The target is an EfeO-type cupredoxin-like domain-containing protein from a Thermoleophilaceae bacterium, and the sequence used may be a single domain of it. The binder is a 118-residue nanobody, numbered sequentially along its chain rather than by an antibody scheme.

Target sequence: MRAASVLLFAGASILSAGCSDAPDDRPARSVTVPPSKAVEIRAEEYRFDPGRVVVKEAGAGARLRIVMRNRGKLAHNLNVRKEDRDLASIRSFPPGQERAVSASLTPGDYELVCTVADHEDLGMVGKLEVR

Starting nanobody: QVQLQESGGGLVQPGGSLRLSCIASGRFVSSYDYGWFRQVPGKERTFVSGISRTGGITYYVNSVKGRFTISRDRAKNTVYLQMNSLKPEDTAVYYCAAWDSFDGEIYWGQGTQVTVSS

Predicted structure:
């Protein structure tokens, strides 16, 4: 049973009156990059693509450049988070635009989180692993 | 990735209450949605209730609405299922589960037995 299917079966019988997109259950894309390469992320409702980024060969840490393109229909932001603390952020911006942020990160597990409205709870969360 | 440990099951009379707990540990524990499934011998596990990563969205199957309440304590990485007005039909092994919205994997606990009998 896929995670997106679990939420669909659990919540799908309560139809909202509005036009809402079905949960996207495609497998999340994963990419691996060196620390010198910009991390390129596309935003849409309600996911980051890639959904998992592995930064390899970071040594004791790396200064990463993260570039986000909003390919959705709604405004989105990006927060680089560890243990519920935001370490770097891209403020929300409209569809069709691009923004960037730099983050100095030590090896570890980080989250990419959109905190616009309820997007986080709708599944707009990604993984960032620094190795 | 994530390990789940349930507790709180037991034997209770009809109309009684139980509170199940699920402690999560491991990687990305704060990122997951959590929930409870239940299984009667010889049948597939079925969804009971779920809660989103922040706790802002909860889900219930119709048969438990109004009787069961799911909640989470993010600081303790613990998920609860308060089960009130229990019926014999609620007798099952209850499993805690964790999943994220972009990954196809569901992580399971070992289960805790709930028995509702006179």

The site centers on strands carrying target Asp109, Glu111, Lys127 and Glu129, next to a helix carrying Glu120 and Asp121. Initially, CDR1 faces the strands and CDR2 the helix, while CDR3 reaches Lys127, Gly123 and Ala28. CDR3 and framework residues also meet the target's hydrophobic N-terminal segment.

All structures and binding effects here are predictions from modelled interfaces, not measurements. Each variant is compared with its parent, the best design up to that point.

## Variant 1: D100E

Grafting D100E onto the starting design is predicted to loosen its grip on the target. In the parent, CDR3 Asp100 forms a salt bridge with target Lys127. Glutamate keeps the charge but adds a methylene, so the result suggests that reach matters as well as charge. The variant cannot be placed with confidence, and the starting design remains the parent.

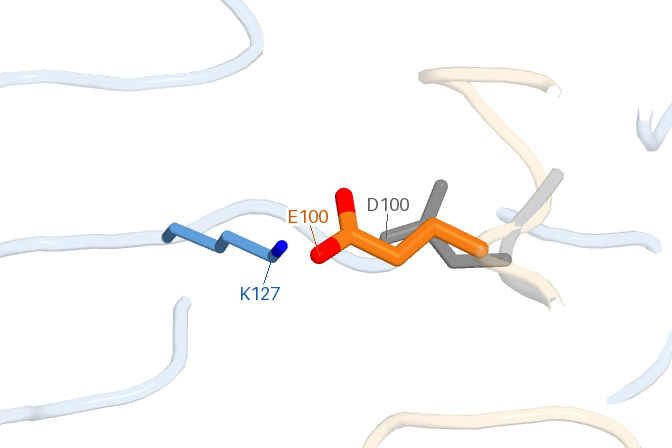
D100E is overlaid on the parent's pose near target Lys127, with the old side chain in gray, the new one in orange and target residues in blue. These views use one predicted model apiece and draw its polar contacts as dashes; only those that persist from model to model count as bonds in the text.

## Variant 2: F28G+G56R

The F28G+G56R variant is predicted to bind less tightly than the parent. CDR1 Phe28 lies against target Asp109, Lys127 and Glu129, while CDR2 Gly56 only grazes target Asp121. Glycine removes the aromatic surface, and arginine adds bulk where there was no side chain. With no reliable pose, either could be responsible, and neither is kept.

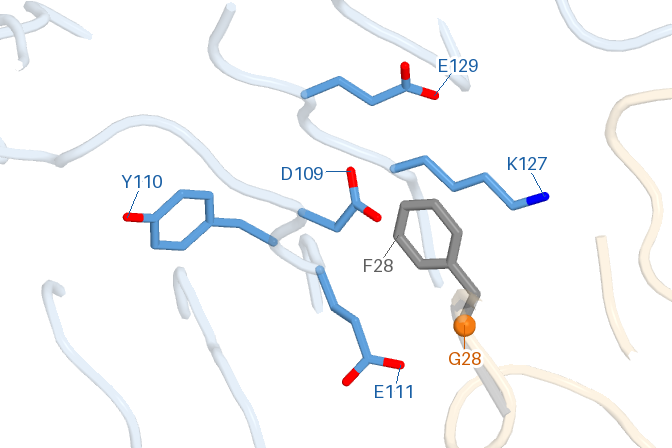
F28G is overlaid on the parent's pose beside target Asp109, Lys127 and Glu129.

## Variant 3: T54Y

Should the binder carry T54Y, its predicted affinity falls. CDR2 Thr54 rests on target Glu120 and Asp121, hydrogen bonding to the latter through both backbone and side chain. Tyrosine also has a hydroxyl, but at the far end of a ring, probably too distant to serve the same role. Its placement is uncertain, and Thr54 stays.

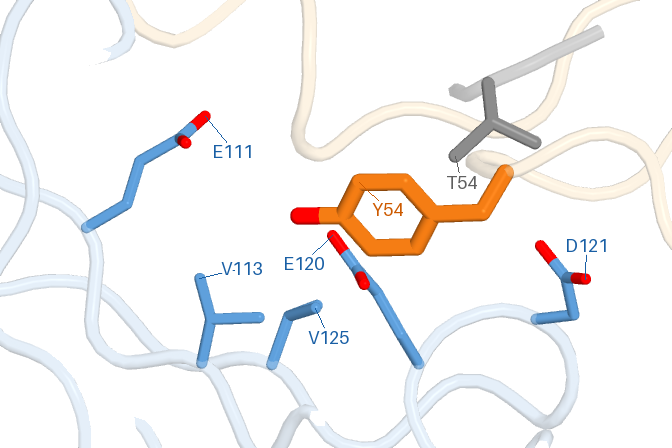
T54Y is shown with target Glu120, Asp121 and Val125.

## Variant 4: S52T+D100T

The predicted binding outlook for S52T+D100T is negative. CDR2 Ser52 hydrogen bonds to target Asp121, and threonine retains the hydroxyl while adding a methyl that might crowd this contact. At binder position 100, threonine removes the charge that pairs with target Lys127. The model finds no dependable pose, the effects cannot be separated, and both substitutions are dropped.

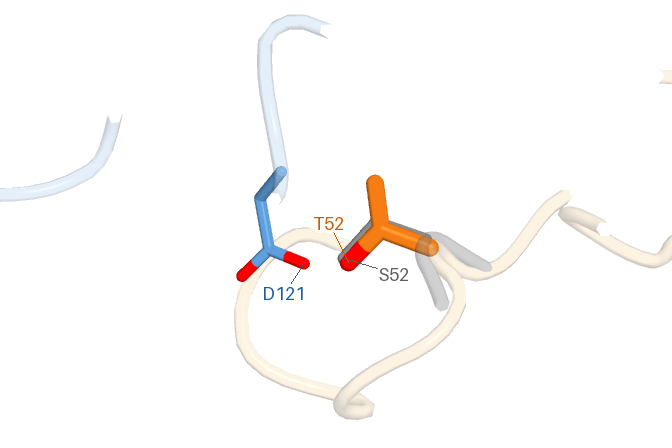
S52T is overlaid on the parent's pose next to target Asp121.

## Variant 5: S30K

S30K is predicted to render the binder less potent at binding the target. CDR1 Ser30 sits at the edge of contact with target Asp84 and Glu111, where a positive charge might seem complementary. The variant has no well-defined pose, however, and the parent's contacts do not explain the loss. Ser30 is retained.

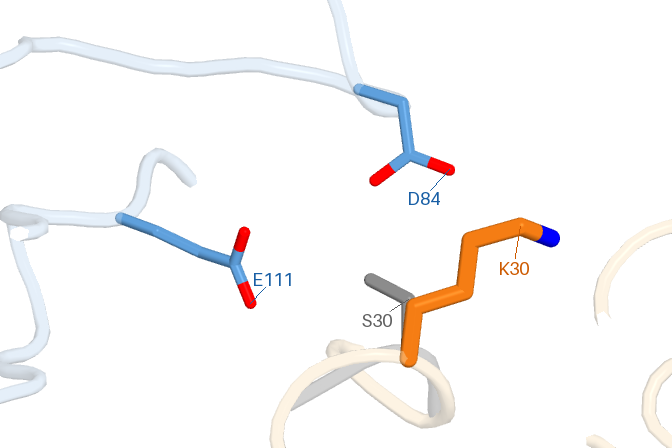
S30K is overlaid on the parent's pose near target Asp84 and Glu111.

## Variant 6: I57H

In this binder, I57H greatly boosts predicted binding. CDR2 Ile57 offers only a nonpolar surface to target Asp121, whereas His57 hydrogen bonds to target Asp118 and packs against Leu122. A ring with polar nitrogens plausibly suits this mix of acidic and hydrophobic neighbors.

Elsewhere, binder Asp33 gains a hydrogen bond to the backbone of target Ala3, and framework Phe37 and Phe47 pick up target Ala10 and Leu7, respectively. The I57H variant becomes the parent.

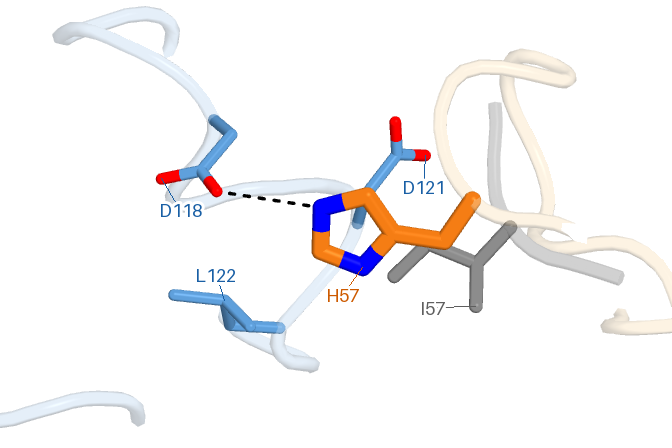
I57H is shown with target Asp118, Asp121 and Leu122.

## Variant 7: D33P+D100G

Adding D33P+D100G to the parent is predicted to weaken its grip sharply. CDR1 Asp33 bonds to the backbone of target Ala3, and Asp100 now has a backbone hydrogen bond to target Met1 alongside its Lys127 salt bridge. Both carboxylates disappear, while proline stiffens one loop and glycine relaxes the other. No trustworthy pose emerges to distinguish these effects, and the pair is discarded.

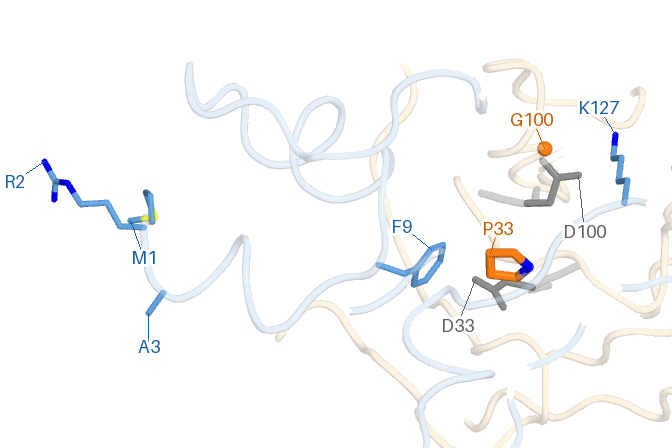
D33P+D100G is shown with target Met1, Ala3 and Lys127.

## Variant 8: G55D+F102I

The modelled complex with G55D+F102I is much weaker than the parent's. CDR2 Gly55 lies just within reach of target Asp121, so an aspartate there could be repelled. CDR3 Phe102 makes a backbone hydrogen bond with target Ala28 and covers Ala28, Gly51 and Arg52, a patch that branched isoleucine may cover less well. The pose is unresolved, so both explanations are tentative. The parent is unchanged.

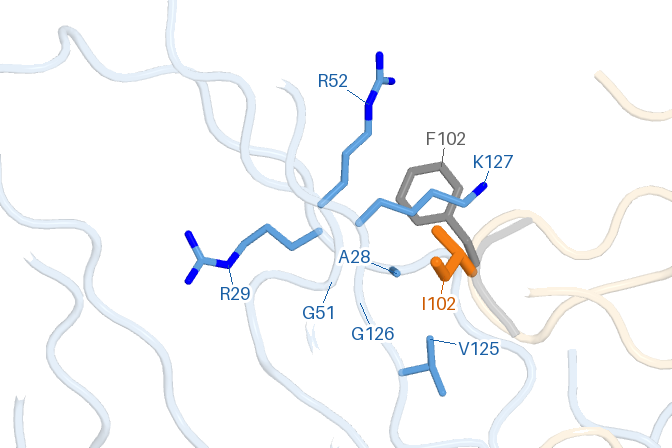
F102I is overlaid on the parent's pose near target Ala28, Gly51 and Arg52.

## Variant 9: F28Y

With F28Y, the binder's affinity is expected to fall. Like phenylalanine, Tyr28 packs against target Asp109 and Lys127, but it exchanges Glu129 for Glu111 and hydrogen bonds to the backbone of Tyr110. The binder also shifts, losing its Asp33 bond to target Ala3, its Phe37 contact with Ala10 and its Tyr59 contact with Leu7. The added bond apparently does not offset the rearrangement, and Phe28 stays.

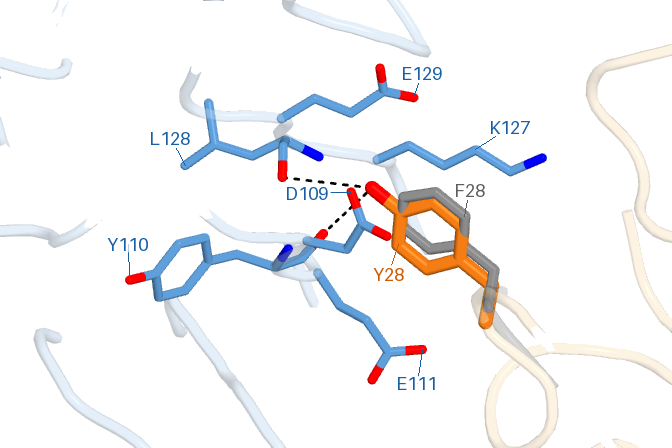
F28Y is shown with target Asp109, Tyr110, Glu111, Lys127 and Glu129.

## Variant 10: F102R

For F102R, the computed binding outlook is strongly negative. The substitution replaces the ring lying on target Ala28, Gly51 and Arg52 with a flexible, positively charged chain. Lost aromatic packing and repulsion from Arg52 are both plausible causes, although the model cannot settle on a pose. The substitution is not carried forward.

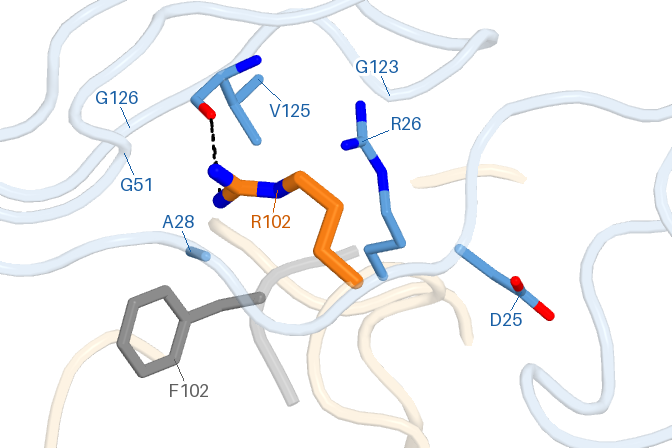
F102R is shown with target Asp25, Arg26, Ala28 and Gly51.

## Variant 11: F28R+S101R

F28R+S101R leaves the binder less potent in the predicted complex. Arg28 gives up the packing of Phe28 and puts a positive charge near target Lys127. CDR3 Ser101 contacts target Met1 and bonds to the backbone of Gly123, whereas Arg101 rests on Gly123 and bonds to the backbone of Asp121.

The pose shifts, bringing binder Trp99 onto target Leu7 and moving the Ser30 hydrogen bond from target Glu111 to Asp84. Binder Arg27 loses its salt bridge to Glu129, and Ser31 its backbone bond to Glu111. Disturbed CDR1 contacts may explain the decline, but neither substitution is isolated, and neither is kept.

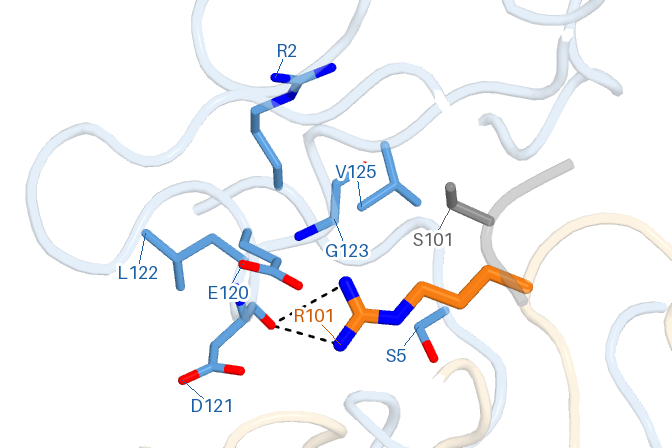
S101R is shown with target Asp121, Leu122 and Gly123.

## Variant 12: R27V+S31V

In this nanobody, R27V+S31V severely reduces predicted binding. CDR1 Arg27 forms salt bridges with target Asp109 and Glu129, and Ser31 bonds to Glu111 through its backbone and hydroxyl. Valine supplies neither a charge nor a hydroxyl to these acidic residues. The variant lacks a credible pose, the share of each substitution is unknown, and the parent stands.

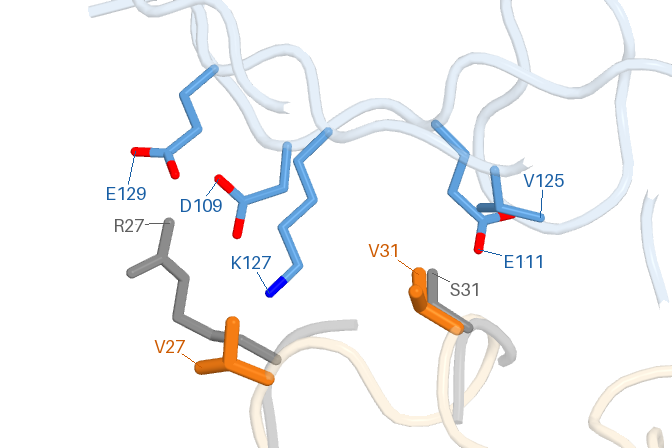
R27V+S31V is overlaid on the parent's pose beside target Asp109, Glu111 and Glu129.

## Variant 13: D100M

Introducing D100M is predicted to loosen the parent's grip considerably. Methionine is long and neutral, so it cannot reproduce the salt bridge from Asp100 to target Lys127. The pose is uncertain, but this single substitution shows the position to be sensitive on its own in the model. It is set aside.

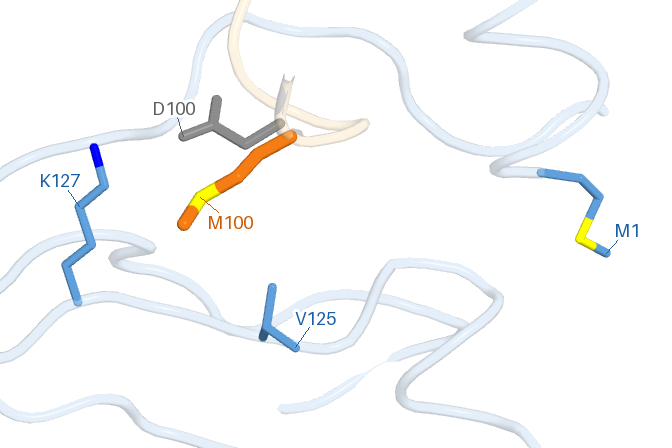
D100M is shown with target Met1, Val125 and Lys127.

## Variant 14: D100V

The D100V variant is computed to bind far less tightly than the parent. Valine is close to aspartate in size but has no charge to offer target Lys127, and again the binder cannot be positioned reliably. Together with the other replacements here, this suggests a need for both negative charge and short reach. Asp100 stays.

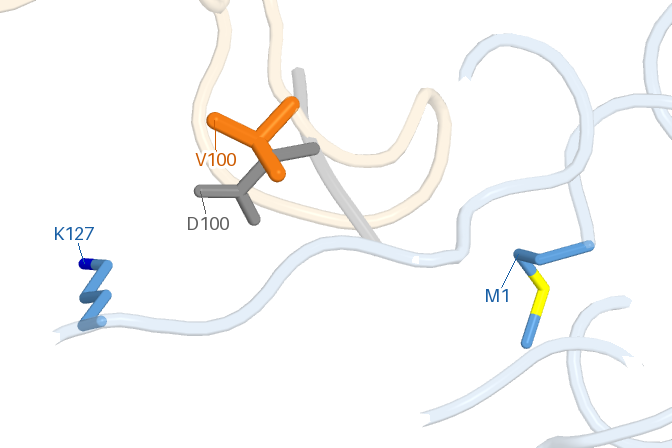
D100V is shown with target Met1 and Lys127.

## Variant 15: R27A+S101M

Should the binder carry R27A+S101M, its predicted affinity drops steeply. Alanine removes the Arg27 salt bridges to target Asp109 and Glu129, while methionine replaces the small Ser101 side chain beside target Gly123 with a longer, nonpolar one. No convincing pose results. Both variants lacking Arg27 fare badly, but each carries a second substitution, so its importance remains an inference. Neither change is adopted.

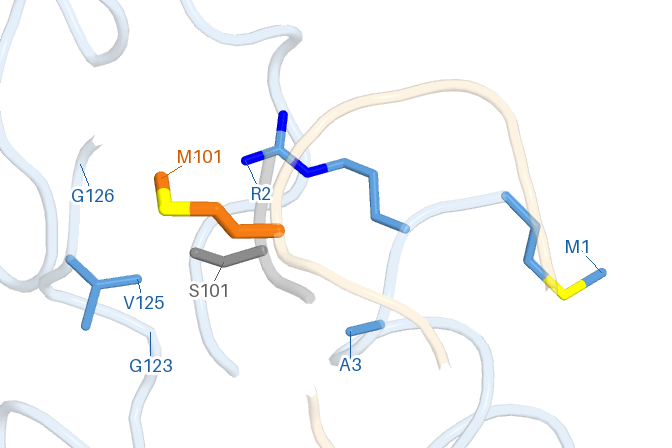
S101M is shown with target Met1, Gly123 and Val125.

## Variant 16: S31T+D33F

The predicted binding outlook for S31T+D33F is strongly positive. Thr31 trades the hydrogen bonds between Ser31 and target Glu111 for packing against Glu111 and Val125. Phe33 leaves target Ala3, the partner of Asp33, and lies on Leu122 and Gly123. Added nonpolar contact with the folded domain probably helps, though neither substitution can be credited alone.

The pose shifts, and binder Tyr32 gains a hydrogen bond to target Lys127 while Phe47 meets Phe9. Binder Phe37, Arg53 and Tyr59 lose packing against target Ala10, Glu120 and Ala3, respectively, and Arg27 approaches the like-charged Arg131. Both substitutions join His57 in the new parent.

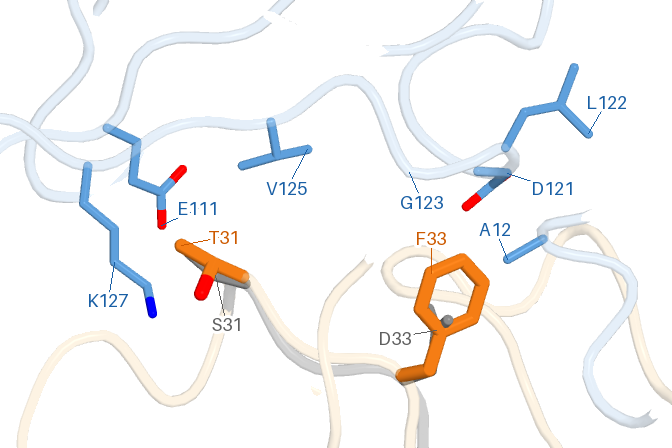
S31T+D33F is shown with target Glu111, Leu122, Gly123 and Val125.

## Variant 17: F28Y

On this parent, F28Y is predicted to make the binder much less potent. Tyr28 preserves the packing on target Asp109, Lys127 and Glu129 and adds a hydrogen bond to the backbone of Leu128. Binder Arg53 regains target Glu120 and Gly56 bonds to Asp121, while His57 loses its packing on Asp118. These contacts do not account for so large a decline. Tyrosine is disfavored in both backgrounds, and Phe28 is retained.

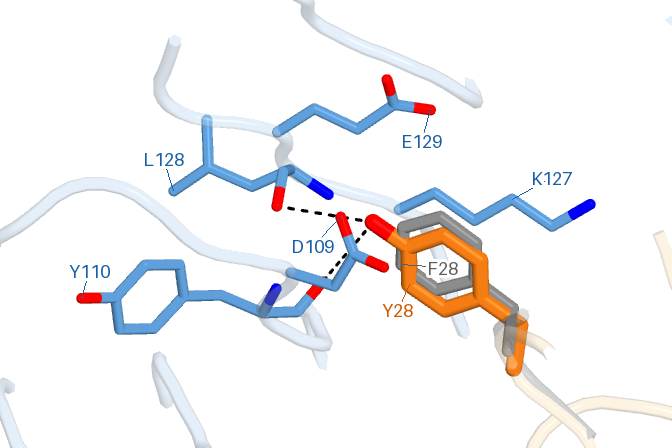
F28Y is shown with target Asp109, Lys127, Leu128 and Glu129.

## Variant 18: F102W

In this binder, F102W boosts predicted binding. Phe102 contacts target Ala28, Gly51 and Lys127, with a backbone hydrogen bond to Ala28. Trp102 spreads across Pro27, Ala28, Arg29, Arg47, Asp49, Pro50 and Gly51. Its backbone bonds to Arg29, and its side chain to the backbone of Phe48. A broad ring with a hydrogen-bond donor appears to suit this patch, consistent with the poorer results of the isoleucine and arginine variants.

As the pose shifts, binder Asp100 gains a salt bridge with target Arg29, although Arg27 nears the like-charged Arg52. Binder Tyr32 loses its hydrogen bond to target Lys127, and Phe47 leaves Phe9. The substitution is kept.

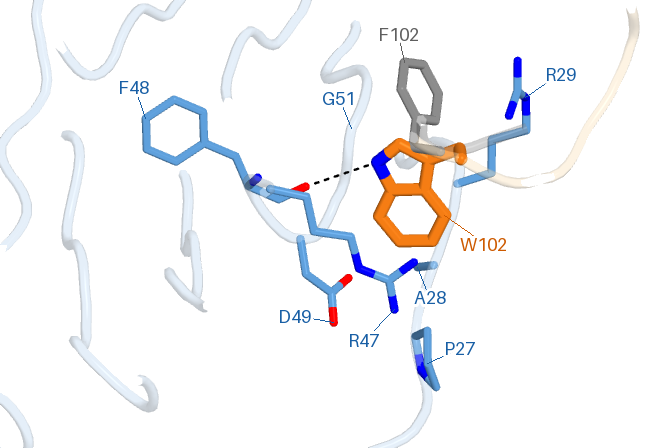
F102W is shown with target Pro27, Ala28, Arg29, Arg47, Phe48, Asp49 and Gly51.

## What the predictions favor

The best design overall carries S31T+D33F+I57H+F102W. Its interface is modelled with confidence, and it is predicted to bind far better than the starting nanobody.

Final nanobody: QVQLQESGGGLVQPGGSLRLSCIASGRFVSTYFYGWFRQVPGKERTFVSGISRTGGHTYYVNSVKGRFTISRDRAKNTVYLQMNSLKPEDTAVYYCAAWDSWDGEIYWGQGTQVTVSS

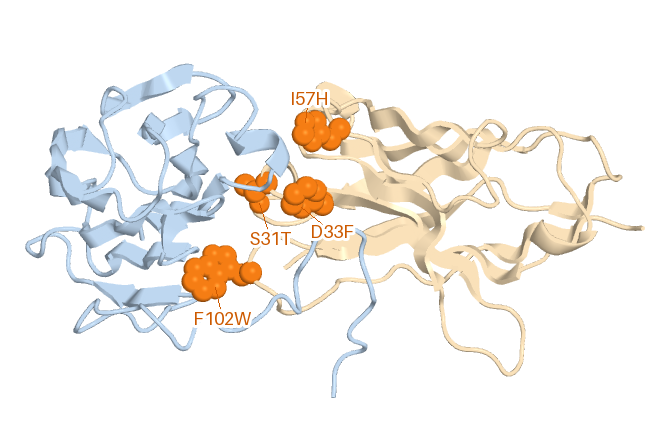
The final complex is shown with the target in pale blue, the binder in pale orange and the side chains that differ from the start as orange spheres.

Along the target's strands, the predictions favor a positive charge at binder position 27, pairing with Asp109 and Glu129, and phenylalanine at position 28. Thr31 against target Val125 and Phe33 against Leu122 and Gly123 are favored as a pair.

At the acidic helix, the preferred arrangement has small hydroxyl side chains at binder positions 52 and 54 bonding to target Asp121, and His57 bridging Asp118 and Leu122. Binder Arg53 forms salt bridges with target Glu111 and Glu120, but its contribution is untested.

In CDR3, the predictions favor aspartate at position 100 for target Lys127 and Arg29, and tryptophan at position 102 for the patch around Ala28 and Gly51. Ser101 stays beside target Gly123, though its replacements occur only in pairs.

The changes to avoid are lengthening or neutralizing binder Asp100, placing a bulky ring at position 54 or lysine at position 30, and giving up the aromatic ring at position 102 or, probably, 28. Even an added hydroxyl on Phe28 is disfavored, so an extra hydrogen bond is not in itself a sign of better predicted binding.